Mutations in a nanobody against a bacterial ferrous iron transport protein A

The target is ferrous iron transport protein A from an unclassified Hymenobacter, and the sequence shown may be one domain of it. The binder is a nanobody, a single antibody domain that reaches its target mainly through three loops, CDR1, CDR2 and CDR3. Every structure and every outcome described here is computed; nobody has yet checked any of them at the bench. Residues are numbered sequentially along each chain.

Target sequence: MRRPTQRLLAELEVGERGTLAAVKDTSAPFLQYLDKVGLPLGATLNVLGRIEFDNSLEVCIDDERTVLLSAEVGRNLFTTEV

Starting nanobody: QVQLVESGGGSVQAGGSLRLSCAASGKISDNALLGWFRQAPGKEREGVAALLALDGTTYYADSVKGRFTVSLDNAKNTVYLQMNSLKPEDTALYYCAAREVVTDRRSSGPGEYYWGQGTQVTVSA

Backbone model:
């Protein structure tokens, strides 16, 4: 059985959306960081922008609030299609 | 409105060190990328170093990795750039900049950028 297609948040283009499906780094510090920023599994992520300088991602969570995430964080978040 | 004021520029011989400071007039948002840019004569402005305020993640241009260190003192609302092993090609006008992302933003568009006025760094052979 084929698993659903997953893309890293960092791989999404501006204007793309994804649902947070899995976390690559499961260490306690990273999970605590996700709790701090309010990024639960199942959250809808809309990439509003990417800062060319360092590839930070401007991401709207659940169409409610926008946060700035590092490219490294974006490489640790697996998304599926909304 | 937050204002950024750079200091610490000057002249130094190759191999020397300088520390740039960027004082913010108000509290720096956790939702911000703080950075240093430079513009050398005859070149486009380029990013040098950045720090994500929320988690402290840093980024460096390849040309300065291992020589420059960016840091933030939240208590003083001040961003620093420690520049070691300076080379003549580091000669430039250095700018502090902050890009803040407002939480209510829902659509693509320009973020809010605040720029300092720049401080000159000159490295002689």
């Amino acid at each position: 059985m084929r698993r659903p297609t997953q893309r890293l948040l960092a791989e999404l283009e501006v204007g793309e959306r994804g649902t947070l499906a899995a976390v690559k780094d499961t260490s306690a510090p990273f999970l605590q960081y996700l709790d701090k920023v309010g990024l639960p599994l199942g959250a809808t992520l809309n990439v509003l922008g990417r800062i060319e300088f360092d590839n930070s991602l401007e991401v709207c969570i659940d169409d409610e609030r926008t946060v700035l995430l590092s490219a490294e964080v974006g490489r640790n978040l697996f998304t599926t299609e909304v | 409105q937050v204002q950024l004021v750079e200091s610490g520029g000057g002249s130094v011989q190759a191999g020397g060190s300088l520390r740039l400071s960027c004082a913010a007039s108000g509290k720096i948002s956790d939702n911000a990328l703080l950075g240093w840019f430079r513009q050398a004569p005859g070149k486009e402005r380029e990013g040098v170093a950045a720090l994500l305020a929320l988690d402290g993640t840093t980024y460096y241009a390849d040309s300065v990795k291992g020589r420059f260190t960016v840091s933030l003192d939240n208590a003083k609302n001040t961003v620093y750039l420690q520049m070691n092993s300076l080379k003549p090609e580091d000669t430039a006008l250095y700018y502090c900049a902050a890009r803040e992302v407002v939480t209510d933003r829902r659509s693509s568009g320009p973020g809010e950028y605040y720029w300092g006025q720049g401080t000159q760094v000159t490295v002689s052979a």

The site on the target is built mostly from strands. One stretch runs from Asn46 to Ile51, and another from Glu64 to Leu69, with Glu58 and Cys60 between them in sequence. The loop residues Phe53 and Asp54 lie at one side, and Tyr33 and Val37 come from a helix. The surface is therefore largely greasy, with acidic points at Asp54, Glu58, Asp63 and Glu64 and with strand backbone open to hydrogen bonding. In the starting model, CDR1 contributes Asn31, whose side chain hydrogen-bonds to the backbone of the target's Thr66 and Leu68, and Leu33, which rests on Ile51 and Asp54. CDR2 covers Phe53, Tyr33 and Ser70. CDR3 supplies the charged contacts, with Arg99 and Arg105 both forming salt bridges with Glu58. This starting nanobody is the first baseline.

The first design carries two CDR2 mutations, Leu52Phe and Asp55Val. It ranks far worse than the baseline, which stays in place. In the baseline, Leu52 lies against the target's Leu68 and Ser70, while Asp55 touches Tyr33. The model finds no reliable placement for the mutant, so no new contacts can be read. The larger ring at position 52 may be hard to fit, but the two changes cannot be separated.

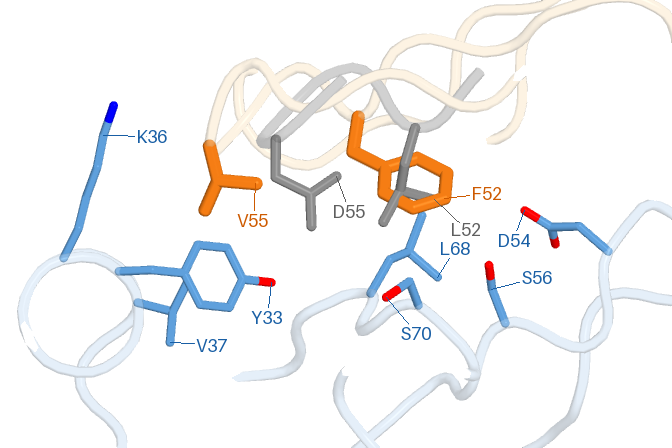
Close-up of Leu52Phe and Asp55Val, with the old side chains in gray, the new ones in orange and target residues including Tyr33, Leu68 and Ser70 in blue. Only one of the repeated predictions is pictured each time, with dashes for its possible hydrogen bonds; a bond that most other predictions lack is treated as absent in the text.

The next design has a single CDR3 mutation, Arg105Leu. Computed binding goes down sharply, and the baseline is kept. Arg105 forms a salt bridge with the target's Glu58, lies along Leu48, and hydrogen-bonds to Thr66 through its own backbone. Leucine keeps some bulk but has no charge to offer Glu58, which probably accounts for much of the loss. The mutant's own pose is too uncertain to show what replaces these contacts.

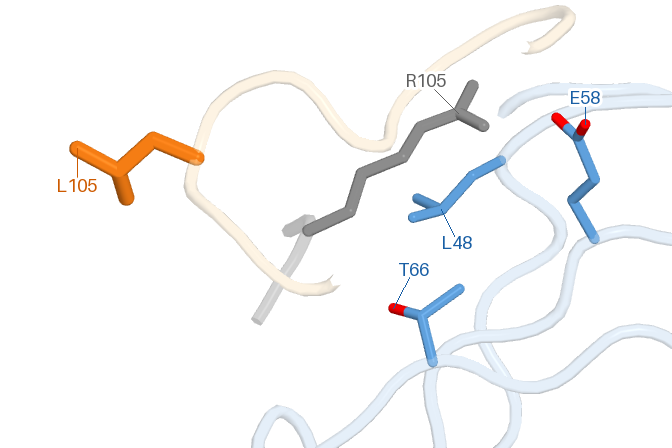
Close-up of Arg105Leu, laid onto the earlier design's pose, with the target's Leu48, Glu58 and Thr66.

Val101Ile, also in CDR3, is tested alone. This design ranks far worse, and the baseline does not change. Val101 sits among Glu58, Thr66 and Leu68 of the target. Isoleucine is just as greasy and only slightly larger, so a likely reading is that this spot has little room to spare. With no dependable pose for the mutant, that remains an inference.

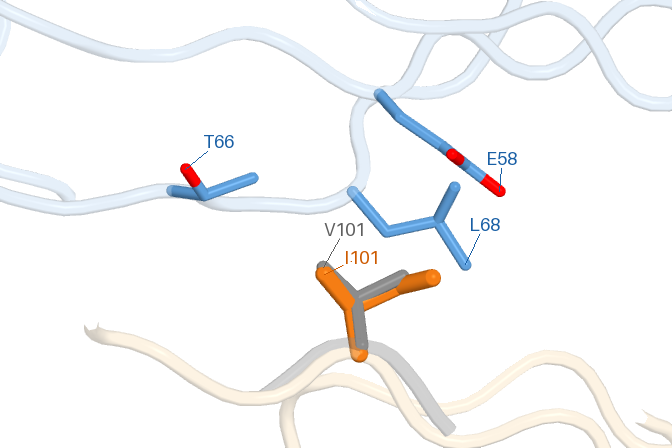
Close-up of Val101Ile, with the target's Glu58, Thr66 and Leu68.

Two neighbouring CDR1 residues change together in the next design, Ala32Leu and Leu33Phe. It ranks far worse and is set aside. Ala32 makes only slight contact with the target's Leu68, whereas Leu33 covers Ile51 and Asp54. Both mutations add bulk, which may crowd the loop, but the model gives no trustworthy pose and the pair does not reveal which change matters.

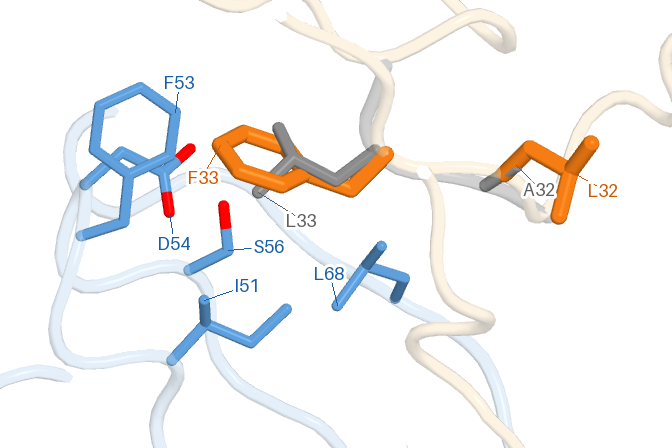
Close-up of Leu33Phe and Ala32Leu, laid onto the earlier design's pose, with target residues including Ile51, Phe53, Asp54 and Leu68.

A broader design combines Leu54Phe, Asp55Asn and Tyr59Arg in CDR2 with Val102Tyr in CDR3. Computed binding again goes down by a large margin, and the baseline stands. Before the change, Leu54 and Asp55 both meet the target's Tyr33, Tyr59 rests on Phe53 and Asp54, and Val102 lightly touches Thr66. Arginine might have been expected to suit the acidic Asp54, yet it also gives up an aromatic ring beside Phe53. No confident arrangement emerges, so the contacts do not say which mutation does the harm.

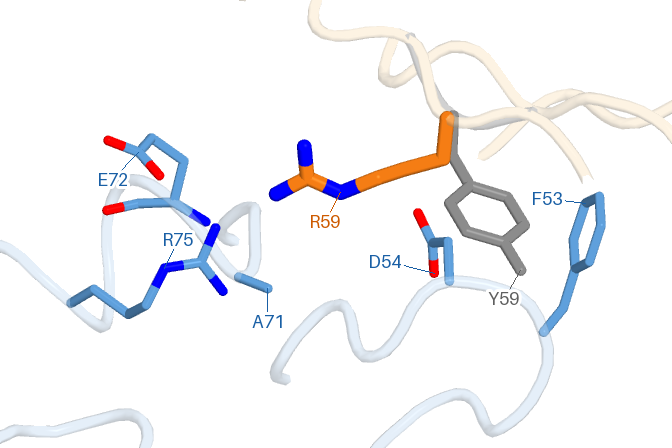
Close-up of Tyr59Arg, laid onto the earlier design's pose, with target residues including Phe53, Asp54 and Glu72.

Asn31Leu and Gly35Leu in CDR1 join Asp55Phe and Tyr59Phe in CDR2 in the following design. It ranks worse, so the baseline is retained. Here the model does give a pose, but a shifted one. Leu31 no longer reaches the backbone of Thr66 and Leu68 and lies instead on Lys36 and Val37 of the target. Phe55 still meets Tyr33, and Phe59 keeps Asp54 but not Phe53. Asp30 gains a salt bridge with Lys36, while Leu33 loses Ile51 and Asp54, and Leu52 loses Leu68. Leucine cannot make the hydrogen bonds of Asn31, which may help the loop to slide, though three other mutations are present.

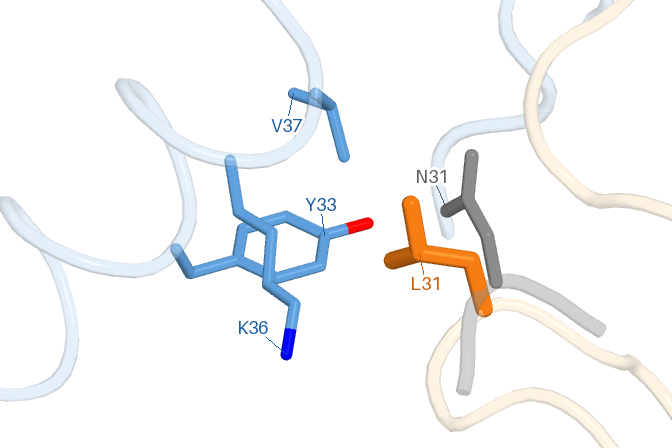
Close-up of Asn31Leu, with the old binder laid onto the new pose and the target's Tyr33, Lys36 and Val37.

The next design brings together Tyr59His in CDR2 and Val102Leu, Gly109Lys and Gly111Val in CDR3. It ranks better and becomes the new baseline, with all four mutations carried forward. His59 keeps the contacts with the target's Phe53 and Asp54 and adds a side-chain hydrogen bond to the backbone of Phe53. Leu102 still only grazes Thr66, and neither Lys109 nor Val111 makes a lasting contact in this model. The new hydrogen bond is the clearest gain, but the improvement belongs to the group.

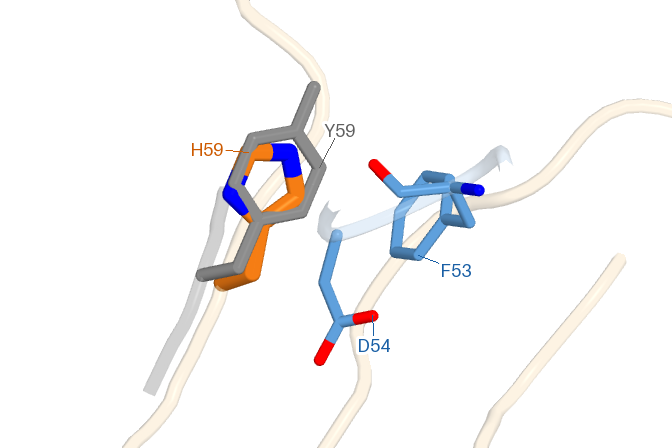
Close-up of Tyr59His, with the target's Phe53 and Asp54.

Position 105 changes again, this time as Arg105Gly on the new baseline. The design ranks far worse and is not kept. The salt bridge with the target's Glu58 and the packing on Leu48 and Thr66 disappear, leaving only a backbone hydrogen bond with Glu64. Nearby, Thr103 loses its backbone bond with Thr66, and Arg106 loses its bonds to the backbone of Asp63 and Glu64. Glycine has no side chain to hold this place, and, like leucine before it, no charge for Glu58.

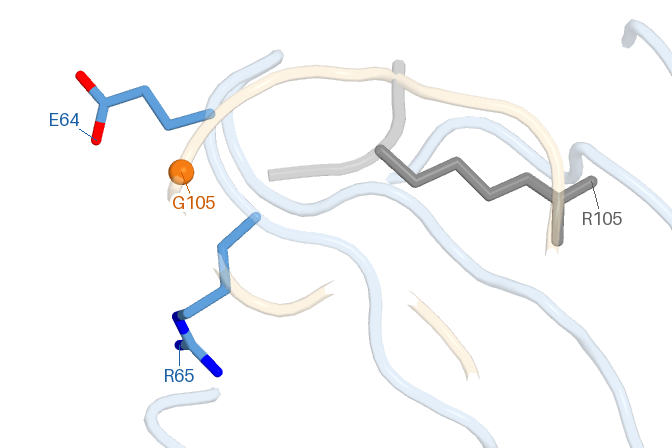
Close-up of Arg105Gly, with the old binder laid onto the new pose and the target's Glu64 and Arg65.

Tyr113Phe, near the end of CDR3, is a single mutation that removes one hydroxyl group. Computed binding goes up, and the design becomes the baseline. Tyr113 only skims the target's Ile51, while Phe113 settles firmly against it. Arg105 also gains a side-chain hydrogen bond to the backbone of Leu48. A less polar ring plausibly suits the greasy Ile51 better.

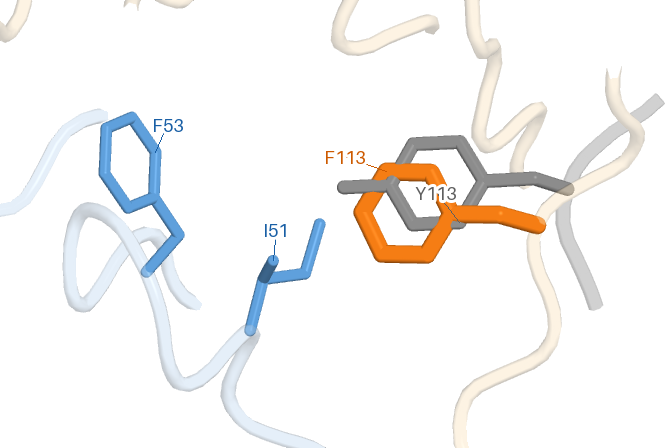
Close-up of Tyr113Phe, with the target's Ile51 and Phe53.

The same position is then tested as Phe113Leu. This design ranks far worse, and Phe113 stays. Leu113 makes no lasting contact with the target, and Arg105 loses its salt bridge with Glu58 along with its packing and side-chain hydrogen bond at Leu48. Leucine is greasy too, so the aromatic ring itself seems to matter here, perhaps by helping to support the loop.

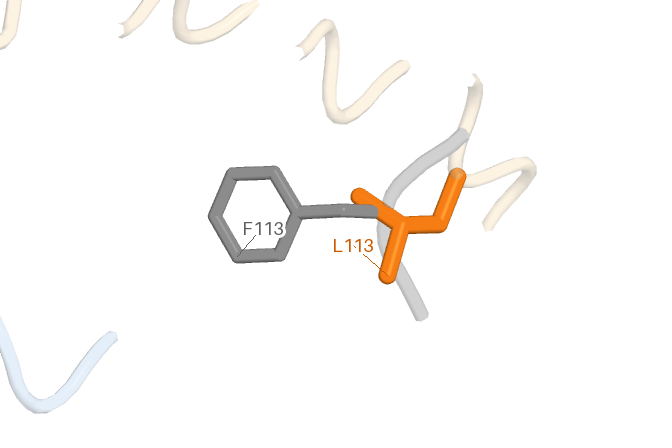
Close-up of Phe113Leu, with the old binder laid onto the new pose and no target residue close enough to be drawn.

Two prolines enter together in the next design, Leu54Pro in CDR2 and Ser107Pro in CDR3. It ranks far worse than the baseline, which is unchanged. Pro54 trades a light touch on Tyr33 and Val37 of the target for one on Leu68, and Pro107 gains packing on Cys60 and Asp63. Leu52 also gains Ser56. Against this, Thr103 loses its backbone bond with Thr66, and Arg105 loses its hold on Leu48. Proline restricts the backbone, which may disturb CDR3, but the two changes are not separated.

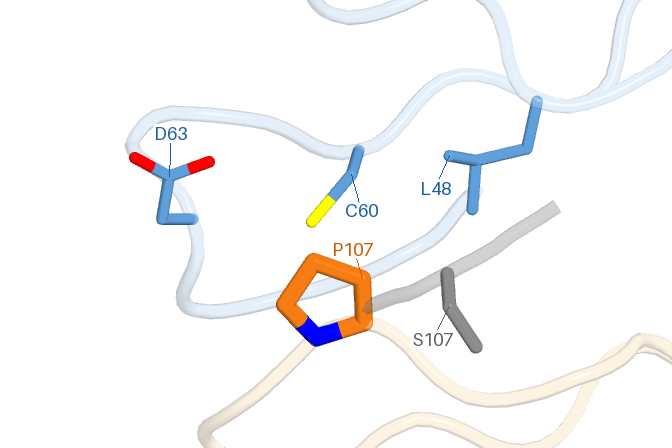
Close-up of Ser107Pro, with the old binder laid onto the new pose and the target's Leu48, Cys60 and Asp63.

Ser107Pro returns, now paired with Val111Gly. The design ranks worse, and neither mutation is adopted. Pro107 packs on the target's Leu48, while Gly111 gives up the contact that Val111 makes with Ile51 in the current baseline. Thr103 and Arg105 show the same losses as in the previous design. Proline at 107 is common to both, which makes it a reasonable suspect, although not an isolated one.

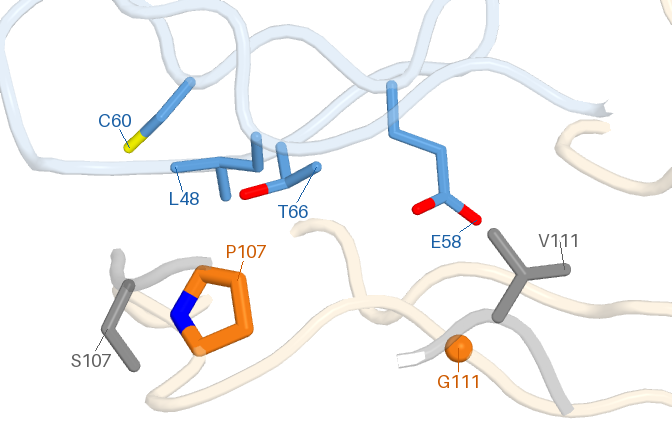
Close-up of Ser107Pro and Val111Gly, with the old binder laid onto the new pose and the target's Leu48, Glu58, Cys60 and Thr66.

Thr57Ser in CDR2 and Arg99Tyr in CDR3 form the next design. It ranks about level with the baseline and is not carried forward. Ser57 touches the target's Ser70 more lightly than Thr57 does. Tyr99 still covers Ile51 and exchanges the salt bridge with Glu58 for a hydrogen bond to the same residue, while Arg105 loses its contacts with Leu48. Tyrosine's polar hydroxyl may partly make up for the missing charge.

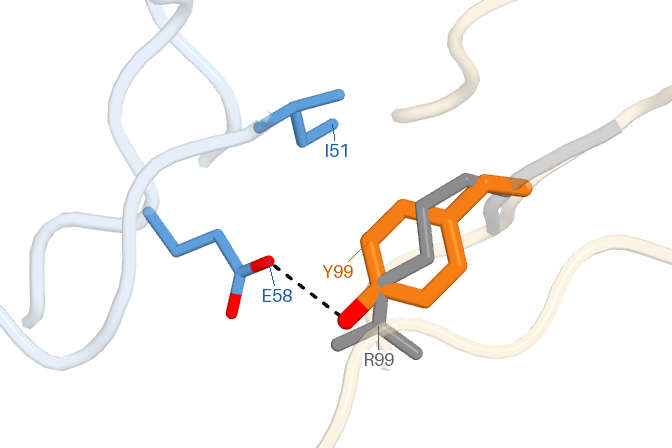
Close-up of Arg99Tyr, with the target's Ile51 and Glu58.

Four CDR3 mutations follow: Ser107Gly, Lys109Val, Val111Ser and Phe113Tyr. Computed binding shows no clear change, and the baseline remains. Gly107 touches the target's Leu48 as lightly as Ser107 does, and Val109 makes no steady contact. Ser111 swaps packing on Ile51 for a hydrogen bond to Glu58, and Tyr113 returns to a glancing contact with Ile51 and Phe53. The new polar contact may offset the weaker greasy ones.

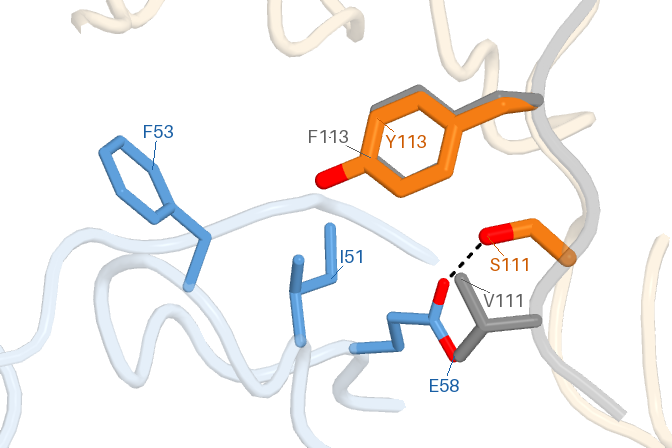
Close-up of Val111Ser and Phe113Tyr, with the old binder laid onto the new pose and the target's Ile51, Phe53 and Glu58.

Two lysines are introduced next, Leu52Lys in CDR2 and Arg106Lys in CDR3. The design ranks worse, leaving the baseline as it was. Lys52 gains a salt bridge with the target's Asp54 and keeps Leu68 and Ser70, but loses Leu69. Lys106 still lies on Asp63 and Glu64 without the side-chain hydrogen bonds that Arg106 makes to their backbone. Charge alone thus appears not to replace what arginine does at 106, though Leu52Lys may share the blame.

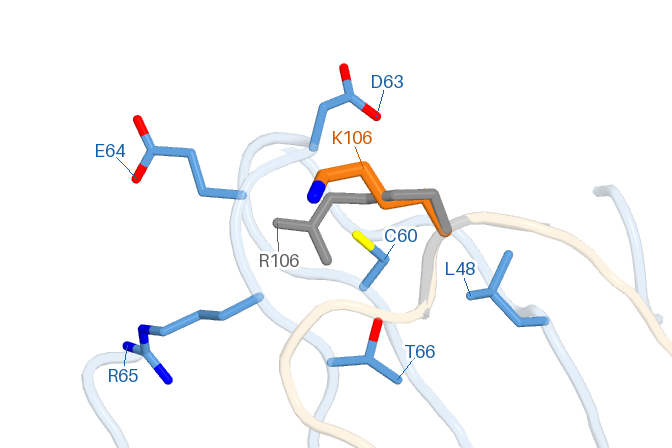
Close-up of Arg106Lys, with target residues including Leu48, Asp63, Glu64 and Thr66.

The last design pairs Leu33Phe in CDR1 with Asp104Thr in CDR3. It ranks better, and both mutations are kept. Phe33 holds Ile51 and Asp54 of the target and adds Phe53, while position 104 has no steady contact before or after. Leu52 gains Ser56, and Ser108 packs on Leu48. An aromatic side chain plausibly suits a patch containing Phe53. Leu33Phe also appears in the earlier failure beside Ala32Leu, so its effect seems to depend on its partner or on the baseline around it.

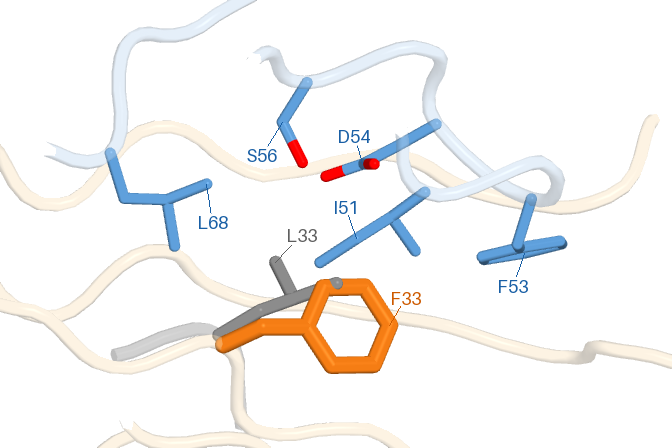
Close-up of Leu33Phe, with target residues including Ile51, Phe53, Asp54 and Leu68.

This design is the overall best. It ranks far better than the starting nanobody, and its interface is predicted with confidence. It differs from the start by Leu33Phe, Tyr59His, Val102Leu, Asp104Thr, Gly109Lys, Gly111Val and Tyr113Phe.

Final nanobody: QVQLVESGGGSVQAGGSLRLSCAASGKISDNAFLGWFRQAPGKEREGVAALLALDGTTHYADSVKGRFTVSLDNAKNTVYLQMNSLKPEDTALYYCAAREVLTTRRSSKPVEFYWGQGTQVTVSA

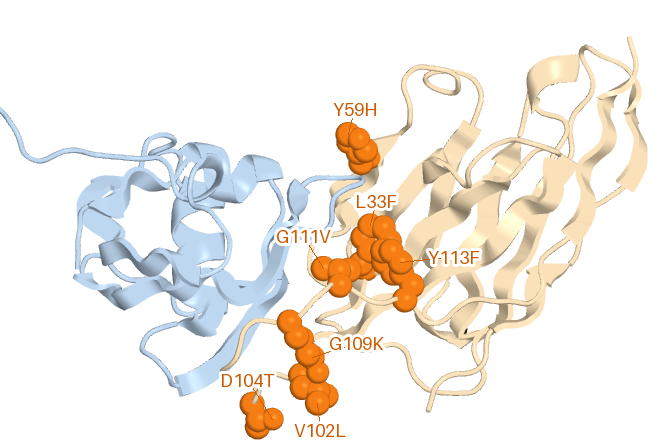
The whole final complex, with the target in pale blue, the binder in pale orange and the side chains that differ from the start shown as orange spheres.

Taken together, the predictions favor a binder that joins a charged CDR3 to a greasy, partly aromatic rim. Arg105 is the clearest anchor: it faces Glu58 and Leu48, and both leucine and glycine there cost a great deal. Val101 is best left alone, since even isoleucine is predicted to be much worse. Position 113 calls for an aromatic ring, with phenylalanine preferred to tyrosine in the direct comparison and leucine strongly disfavored. Position 99 looks more tolerant, as tyrosine can also reach Glu58 at little apparent cost.

Other lessons carry more doubt because mutations came together. Arginine at 106 and asparagine at 31 are worth keeping for their side-chain hydrogen bonds to the target's backbone. Histidine at 59 and phenylalanine at 33 suit the area around Phe53 and Asp54 in the best model, and a greasy residue at 52 suits Leu68. What the predictions advise against is removing the charge at 105, adding bulk at 101 and, more tentatively, placing proline at 107 or enlarging Ala32 and Leu33 together.